Target, a DUF4783 domain-containing protein: MAGPFEDVVAALKKGDVTALSKQLDKTVEINIGGRSNSYSKAQADIILKDFFEKNQVKSFELIHQGEAGGGSRFGVGKLVTSGGEFRLSFFLQKKGDVLVLNELRFESK

Starting binder, a nanobody (VHH): QLQLVESGGGLVQAGGSMRLSCAASRNIAGDEVGWHRQAPGKQRELVAKIVLRFTEYADSVKGRFTISRDNTKNTVYLQMNSLKVEDTAVYYCAAFDTDDDQYYWGQGTQVTVSS

Predicted starting complex, target first:
């Protein structure tokens, strides 16, 4: 059974925002176009739904991944959308026995 | 193609402080960036890593070293406090370039801590 990191990657590949949002932490940092804000999970869901409505996913390729601090995991990938190509970086923080998605950075290429 | 240039090394007395800089040829805010070091006769080891807002440190430097970045200058720093003779090494900046799926390394900067 795939874990939370693999579920985030799968959601990104499908453009499945509902699946992506299930992985969100209670507080999520989202940086789009150089503007970074801290959001509640509910606010982040709205932000991500709006982003992916305007930028429909054509493909996602995970380019780099690794571990960071206490079993947390990160990924960096190429997100191709109807609104352009983005470098997407994301971080899942380990909290107890679970990994939760609490930071995403969308950088236009 | 990513280019990394370290600076800030030199001679410092034990107990002193020094800040290293790693200037990148492009924006690296979303990349994994790390400082490594290699002492004479030893293998290169990770000292500190930064990914987005998260940092990780080798046990030997926790509480003494701080990695940070200034995205407006495409620069990553290593602030080294309470330096020990054992910290003497060549320090390398490394970043993973997602454009061609490989790590790039700087040429290194020498840090020498004298007692």
């Amino acid at each position: 059974m795939a874990g939370p990191f693999e579920d985030v990657v799968a959601a990104l590949k499908k453009g499945d925002v509902t699946a992506l949002s299930k992985q969100l932490d209670k507080t999520v940092e989202i940086n789009i176009g150089g503007r970074s804000n801290s959001y509640s999970k509910a606010q982040a869901d709205i932000i991500l739904k709006d982003f992916f409505e305007k930028n429909q996913v054509k493909s996602f390729e995970l380019i780099h991944q690794g571990e960071a601090g206490g079993g947390s995991r990160f990924g960096v990938g190429k997100l191709v959308t109807s609104g352009g190509e983005f470098r997407l970086s994301f971080f899942l923080q380990k909290k107890g026995d679970v990994l939760v998605l609490n930071e995403l950075r969308f950088e236009s290429k | 193609q990513l280019q990394l240039v370290e600076s800030g090394g030199g001679l410092v007395q034990a107990g002193g402080s020094m800040r290293l800089s790693c200037a990148a040829s492009r924006n690296i805010a979303g990349d994994e960036v790390g400082w490594h070091r290699q002492a004479p006769g030893k293998q290169r080891e990770l000292v500190a890593k930064i990914v987005l807002r998260f940092t990780e440190y080798a046990d030997s430097v926790k509480g003494r070293f701080t990695i940070s970045r200034d995205n407006t200058k495409n620069t990553v720093y290593l602030q080294m406090n309470s330096l020990k003779v054992e910290d003497t090494a060549v320090y390398y900046c490394a970043a993973f370039d997602t454009d061609d799926d490989q790590y790039y390394w700087g040429q290194g900067t020498q840090v020498t801590v004298s007692s």

The site lies mostly on the target's strands. It combines hydrophobic residues (Ile63, Phe74, Val76, Phe91) with His64, acidic Glu29 and Glu103, and basic Arg87 and Lys109. Numbering runs sequentially along each chain and follows no antibody scheme. Every structure and binding outcome here is computed, and none is measured.

The starting design is the first running best. With leucine 52 to asparagine, the complex is likely far looser. In CDR2, Leu52 rests against the target's Ser89, Phe90, Glu103 and Arg105, whereas the variant has no reliable modelled placement. Asparagine is similar in size but polar, which suggests that this spot needs nonpolar packing.

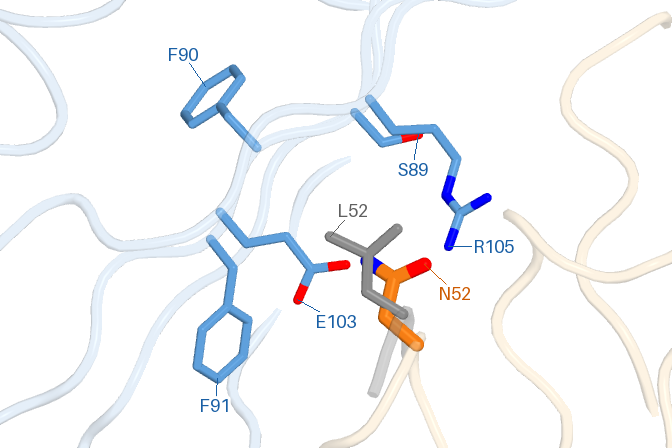
Leucine 52 (gray) to asparagine (orange), with target Ser89, Phe90, Glu103 and Arg105 (blue). Dashes in these pictures mark polar contacts in a single prediction; the text counts only contacts that most of the models share.

Under leucine 52 to valine and arginine 53 to valine, predicted binding is much worse. Arg53, also in CDR2, forms salt bridges with the target's Glu29 and Glu103, and the variant cannot be positioned with confidence. Short, branched valines may lack the reach of the original residues, though the two effects cannot be separated.

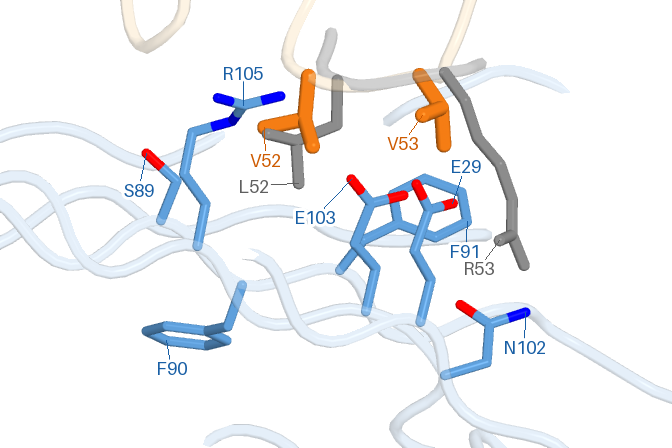
Leucine 52 and arginine 53 to valine, with target Glu29, Phe90, Glu103 and Arg105.

The phenylalanine 96 to leucine variant is predicted to perform far worse than the running best. Phe96 in CDR3 lies against the target's His64, and with leucine no dependable pose emerges. Since leucine is still hydrophobic, the likely loss is the flat aromatic face presented to the histidine.

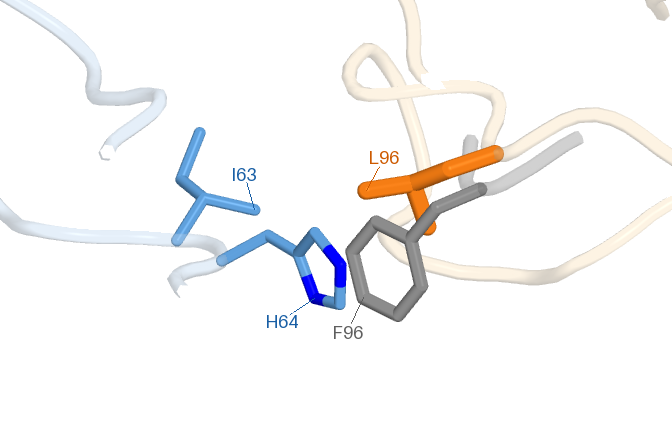
Phenylalanine 96 to leucine, with target Ile63 and His64.

After arginine 53 to methionine and phenylalanine 54 to tyrosine, modelled binding remains comparable. Met53 gives up the salt bridges but still touches the target's Glu29 and Glu103 and keeps the backbone hydrogen bond to Glu103. Tyr54 retains the contact with target Phe91, reaches Ala68 and hydrogen bonds to the Gly69 backbone. Either the salt bridges matter little or the new contacts offset them. Neither mutation is kept.

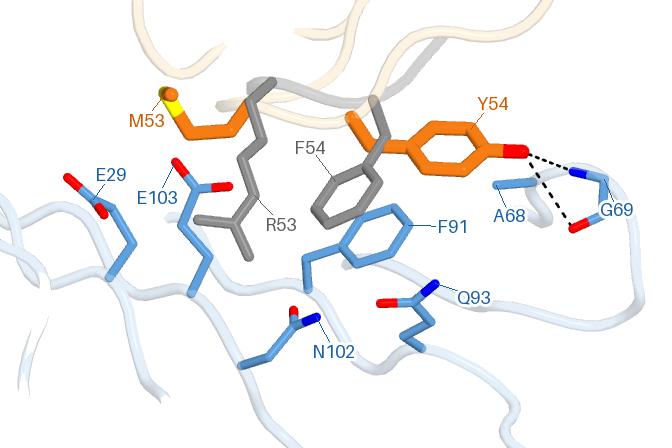
Arginine 53 to methionine and phenylalanine 54 to tyrosine, with target Glu29, Ala68, Gly69, Phe91 and Glu103.

The complex bearing arginine 53 to asparagine and threonine 98 to phenylalanine is likely much looser than with the running best. Thr98 in CDR3 fits against the target's Ile63 and Val76, while the variant's placement is uncertain. A phenyl ring may crowd that patch, or asparagine may be too short to lie along target Glu29 and Glu103.

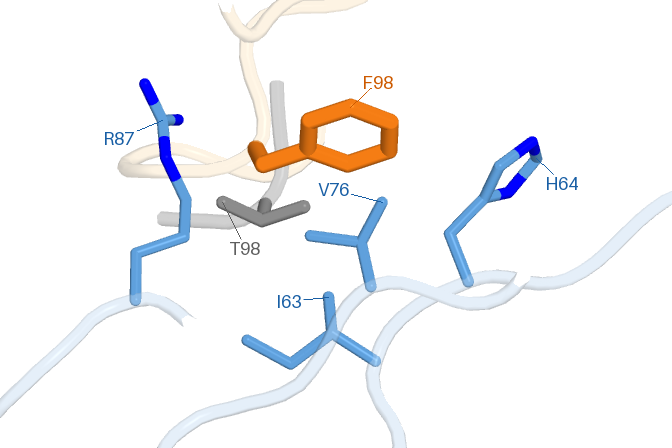
Threonine 98 to phenylalanine, with target Ile63, His64, Val76 and Arg87.

Under arginine 26 to tryptophan and glycine 30 to isoleucine, computed binding is far worse. In CDR1, Arg26 sits near the like-charged target Arg87, and the Gly30 backbone hydrogen bonds to target Ser89. The variant removes the positive charge yet yields no trustworthy pose, perhaps because a side chain at position 30 blocks the loop's close approach.

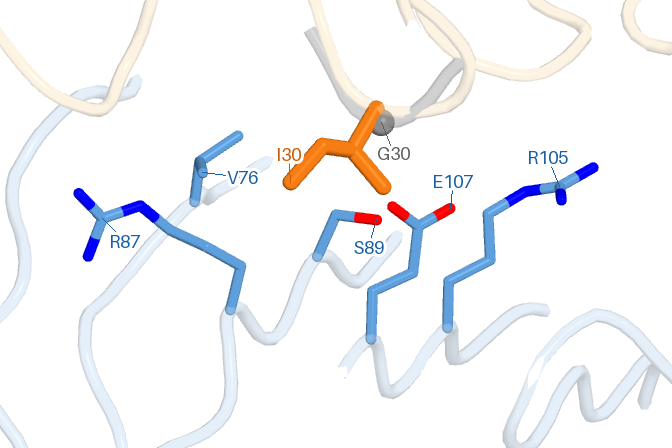
Glycine 30 to isoleucine, with target Arg87, Ser89, Arg105 and Glu107.

The variant with glutamate 32 to valine and phenylalanine 54 to tyrosine is expected to perform much worse than the running best. Glu32 in CDR1 hydrogen bonds to the target's His64 and leans on Phe74, and the new contacts cannot be reliably modelled. Tyr54 is tolerated alongside Met53, so suspicion falls on valine, whose side chain cannot make that hydrogen bond.

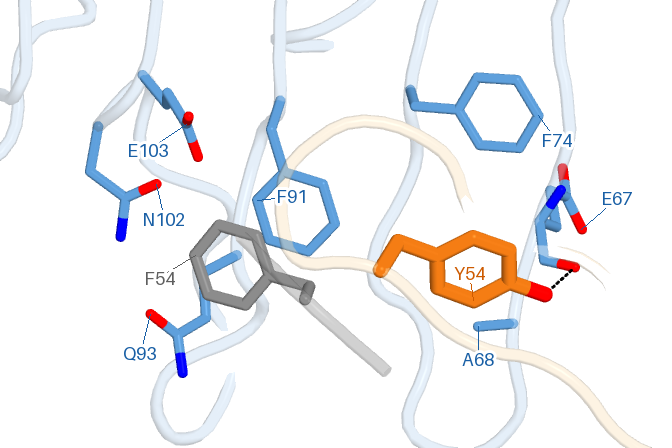
Phenylalanine 54 to tyrosine, with target Ala68, Phe74 and Phe91.

After phenylalanine 96 to tyrosine and tyrosine 103 to histidine, predicted binding deteriorates sharply. Both original CDR3 rings touch the target's His64, and the variant has no convincing placement. The added hydroxyl at 96 or the smaller, more polar ring at 103 could disturb this aromatic cluster.

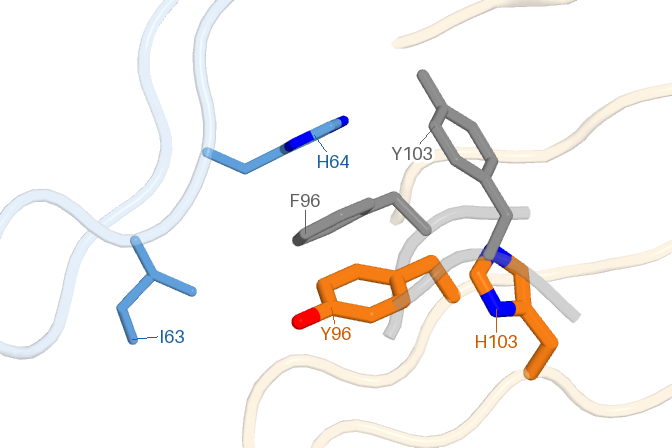
Phenylalanine 96 to tyrosine and tyrosine 103 to histidine, with target Ile63 and His64.

With arginine 26 to glutamate and glycine 30 to lysine, the complex is likely far looser than with the running best. Glutamate could in principle attract the target's Arg87, but no credible pose results. Lysine may obstruct the backbone's approach to target Ser89 and brings positive charge near Arg87 and Arg105, although either mutation could be responsible.

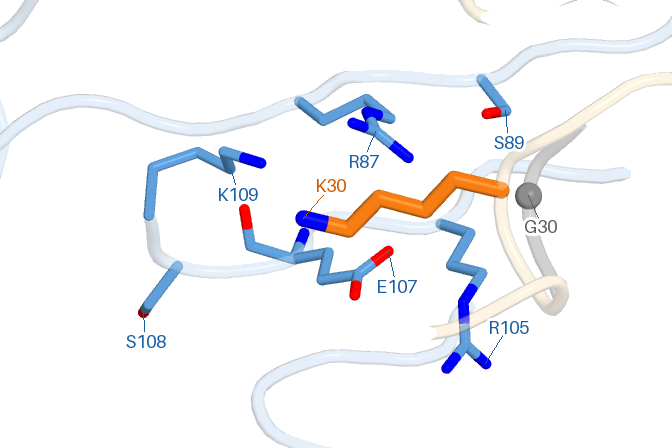
Glycine 30 to lysine, with the variant laid onto the earlier design's pose beside target Arg87, Ser89 and Arg105.

Under phenylalanine 96 to tyrosine and tyrosine 103 to tryptophan, predicted binding is far better, and this becomes the running best. Tyr96 stays against the target's His64, which Trp103 only grazes. Elsewhere, binder Asp101 gains contact with target Ile63, and binder Asn27 loses its hydrogen bond to target Glu107. The earlier Tyr96 variant differs only in having His103, so tryptophan is strongly preferred to histidine there, while tyrosine's own contribution is unknown. The direct contacts do not explain the gain; the larger ring may help shape CDR3.

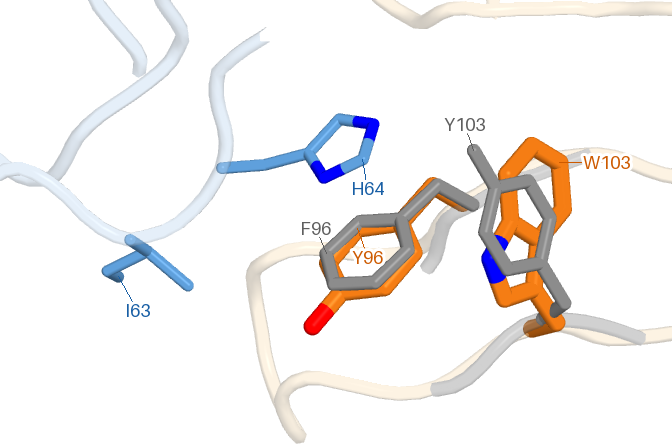
Phenylalanine 96 to tyrosine and tyrosine 103 to tryptophan, with target Ile63 and His64.

The variant with arginine 26 to glutamate and asparagine 27 to tyrosine is predicted to perform far worse than the new running best. Glu26 makes no lasting contact, and Tyr27 hydrogen bonds to target Glu107, which Asn27 merely touches. However, binder Ala29 leaves target Arg105, and the backbone hydrogen bonds from binder Gly30 and Arg53 to target Ser89 and Glu103 disappear. The loops appear to shift at a cost the new bond cannot repay.

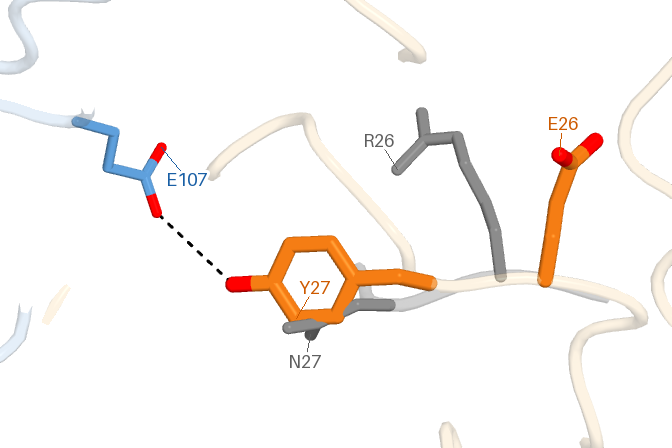
Arginine 26 to glutamate and asparagine 27 to tyrosine, with the old binder laid onto the new pose beside target Glu107.

After leucine 52 to phenylalanine, computed binding deteriorates greatly. The ring still meets the target's Ser89, Phe90 and Glu103 but trades Arg105 for Phe91. Binder Ala29 and Arg53 lose their packing against target Arg105 and Glu29, respectively, and binder Gly30 loses its bond to Ser89. The extra bulk probably pushes neighbouring residues away, so hydrophobicity alone seems insufficient here.

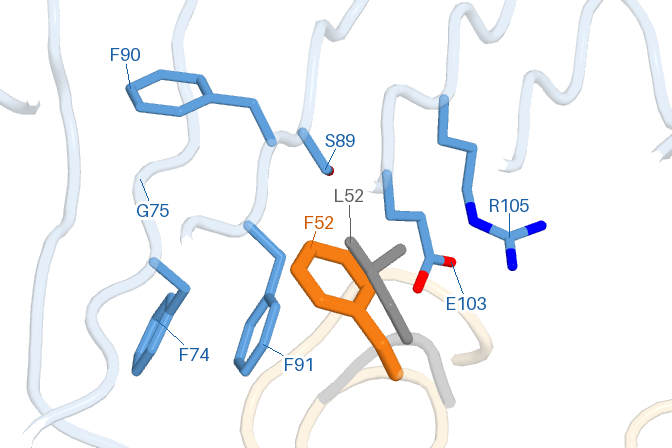
Leucine 52 to phenylalanine, with target Ser89, Phe90, Phe91, Glu103 and Arg105.

The complex bearing glutamate 56 to phenylalanine and aspartate 101 to glycine is likely much looser than with the running best. In CDR2, Phe56 settles against the target's Ala68 and Gly69, which Glu56 only brushes. In CDR3, Gly101 loses hold of target Ile63. Binder Asp99 also loses a salt bridge to target Arg87, and binder Arg53 its packing against target Glu29. Glycine may make CDR3 too flexible, but the new ring could share the blame.

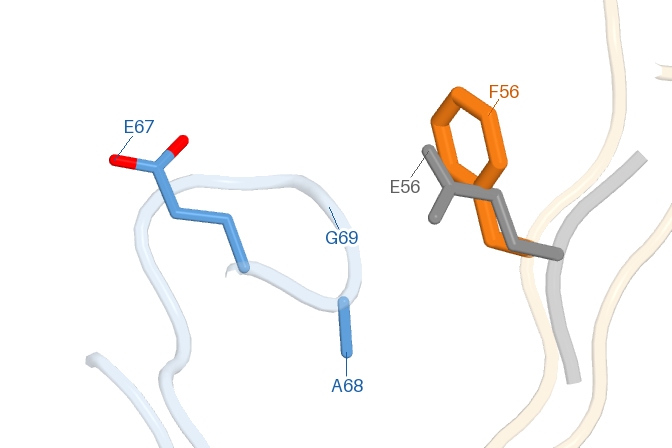
Glutamate 56 to phenylalanine, with target Glu67, Ala68 and Gly69.

Under phenylalanine 54 to serine and aspartate 101 to alanine, modelled binding is better, and both mutations join the running best. Ser54 still contacts the target's Phe91, so a ring seems unnecessary there, while Ala101 touches target Ile63 more lightly than aspartate does. These contacts do not account for the gain, and neither mutation can be credited alone.

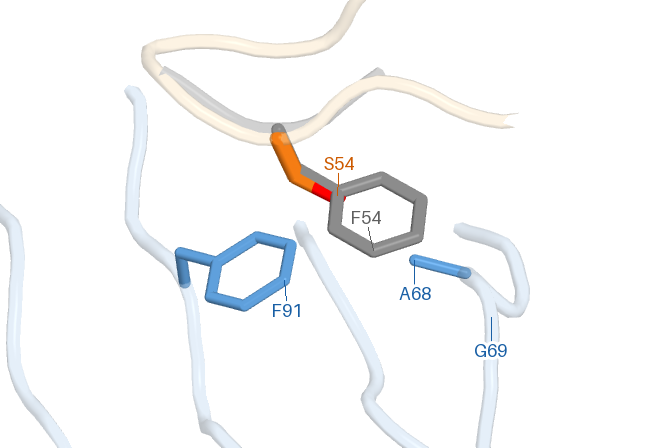
Phenylalanine 54 to serine, with target Ala68, Gly69 and Phe91.

The aspartate 31 to glutamate variant is predicted to perform better than the running best and replaces it. This CDR1 residue keeps its salt bridge to the target's Arg87 and now also lies against that residue. The extra methylene probably supplies the reach for closer packing while preserving the charge.

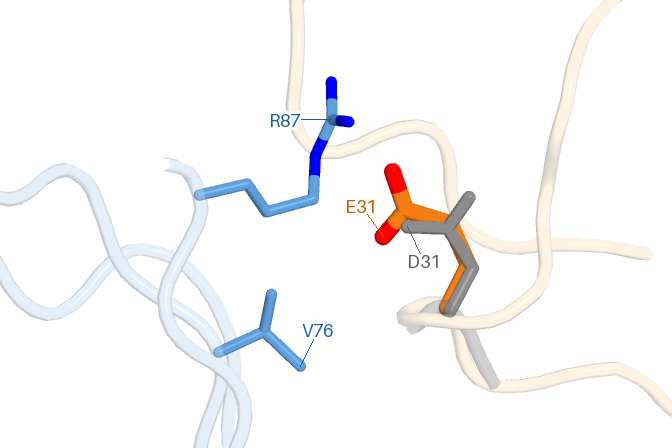
Aspartate 31 to glutamate, with target Val76 and Arg87.

After aspartate 99 to glutamate, predicted binding deteriorates, and the mutation is dropped. Asp99 in CDR3 forms salt bridges with the target's Arg87 and Lys109, but Glu99 scarcely meets either. Binder Thr98 loses its hydrogen bond to Arg87, and new bonds from binder Asn27 to target Arg87 and Glu107 apparently fail to compensate. Here the longer chain seems to carry the carboxylate out of position.

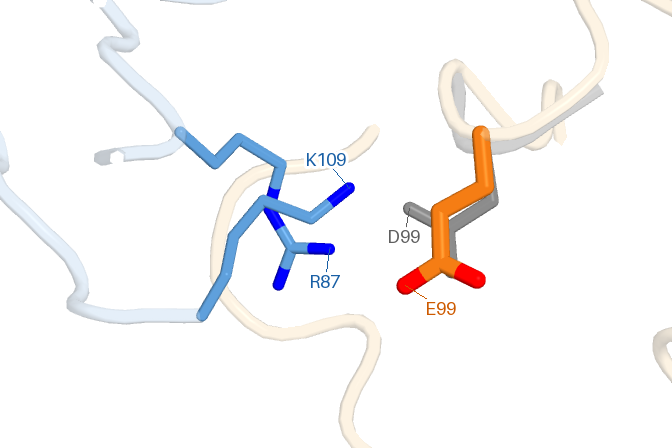
Aspartate 99 to glutamate, with target Arg87 and Lys109.

The best design overall is: QLQLVESGGGLVQAGGSMRLSCAASRNIAGEEVGWHRQAPGKQRELVAKIVLRSTEYADSVKGRFTISRDNTKNTVYLQMNSLKVEDTAVYYCAAYDTDDAQWYWGQGTQVTVSS

It carries aspartate 31 to glutamate, phenylalanine 54 to serine, phenylalanine 96 to tyrosine, aspartate 101 to alanine and tyrosine 103 to tryptophan. Its predicted binding is far better than that of the start, and its interface is modelled with confidence.

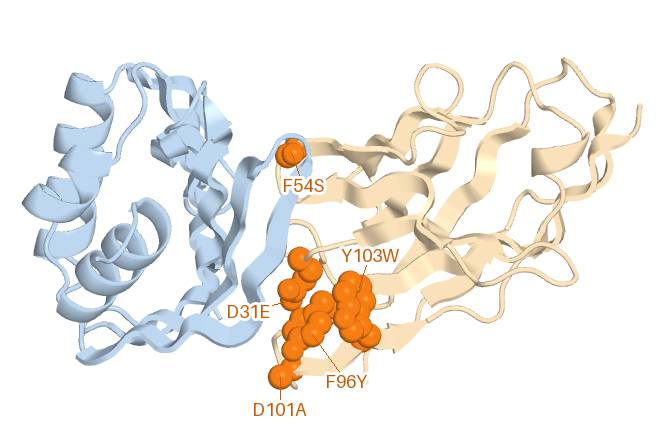
The whole final complex, with the target pale blue, the binder pale orange and side chains that differ from the start as orange spheres.

The predictions favor a binder that meets the target's Arg87 and Lys109 with acids of matched length, glutamate at 31 and aspartate at 99. Around target His64, they favor an aromatic ring at 96, best seen as tyrosine paired with tryptophan at 103, and a hydrogen-bonding glutamate at 32. Leucine is the preferred fit at 52, against target Ser89, Phe90, Glu103 and Arg105. Less certainly, because the evidence comes from paired mutations, they favor glycine at 30, threonine at 98, serine at 54 together with alanine at 101, and a long side chain at 53 that need not be charged.

The predictions disfavor asparagine or phenylalanine at 52, leucine at 96, histidine at 103 and a longer acid at 99. They also disfavor gaining a side-chain contact at the expense of the binder's backbone hydrogen bonds to target Ser89 and Glu103.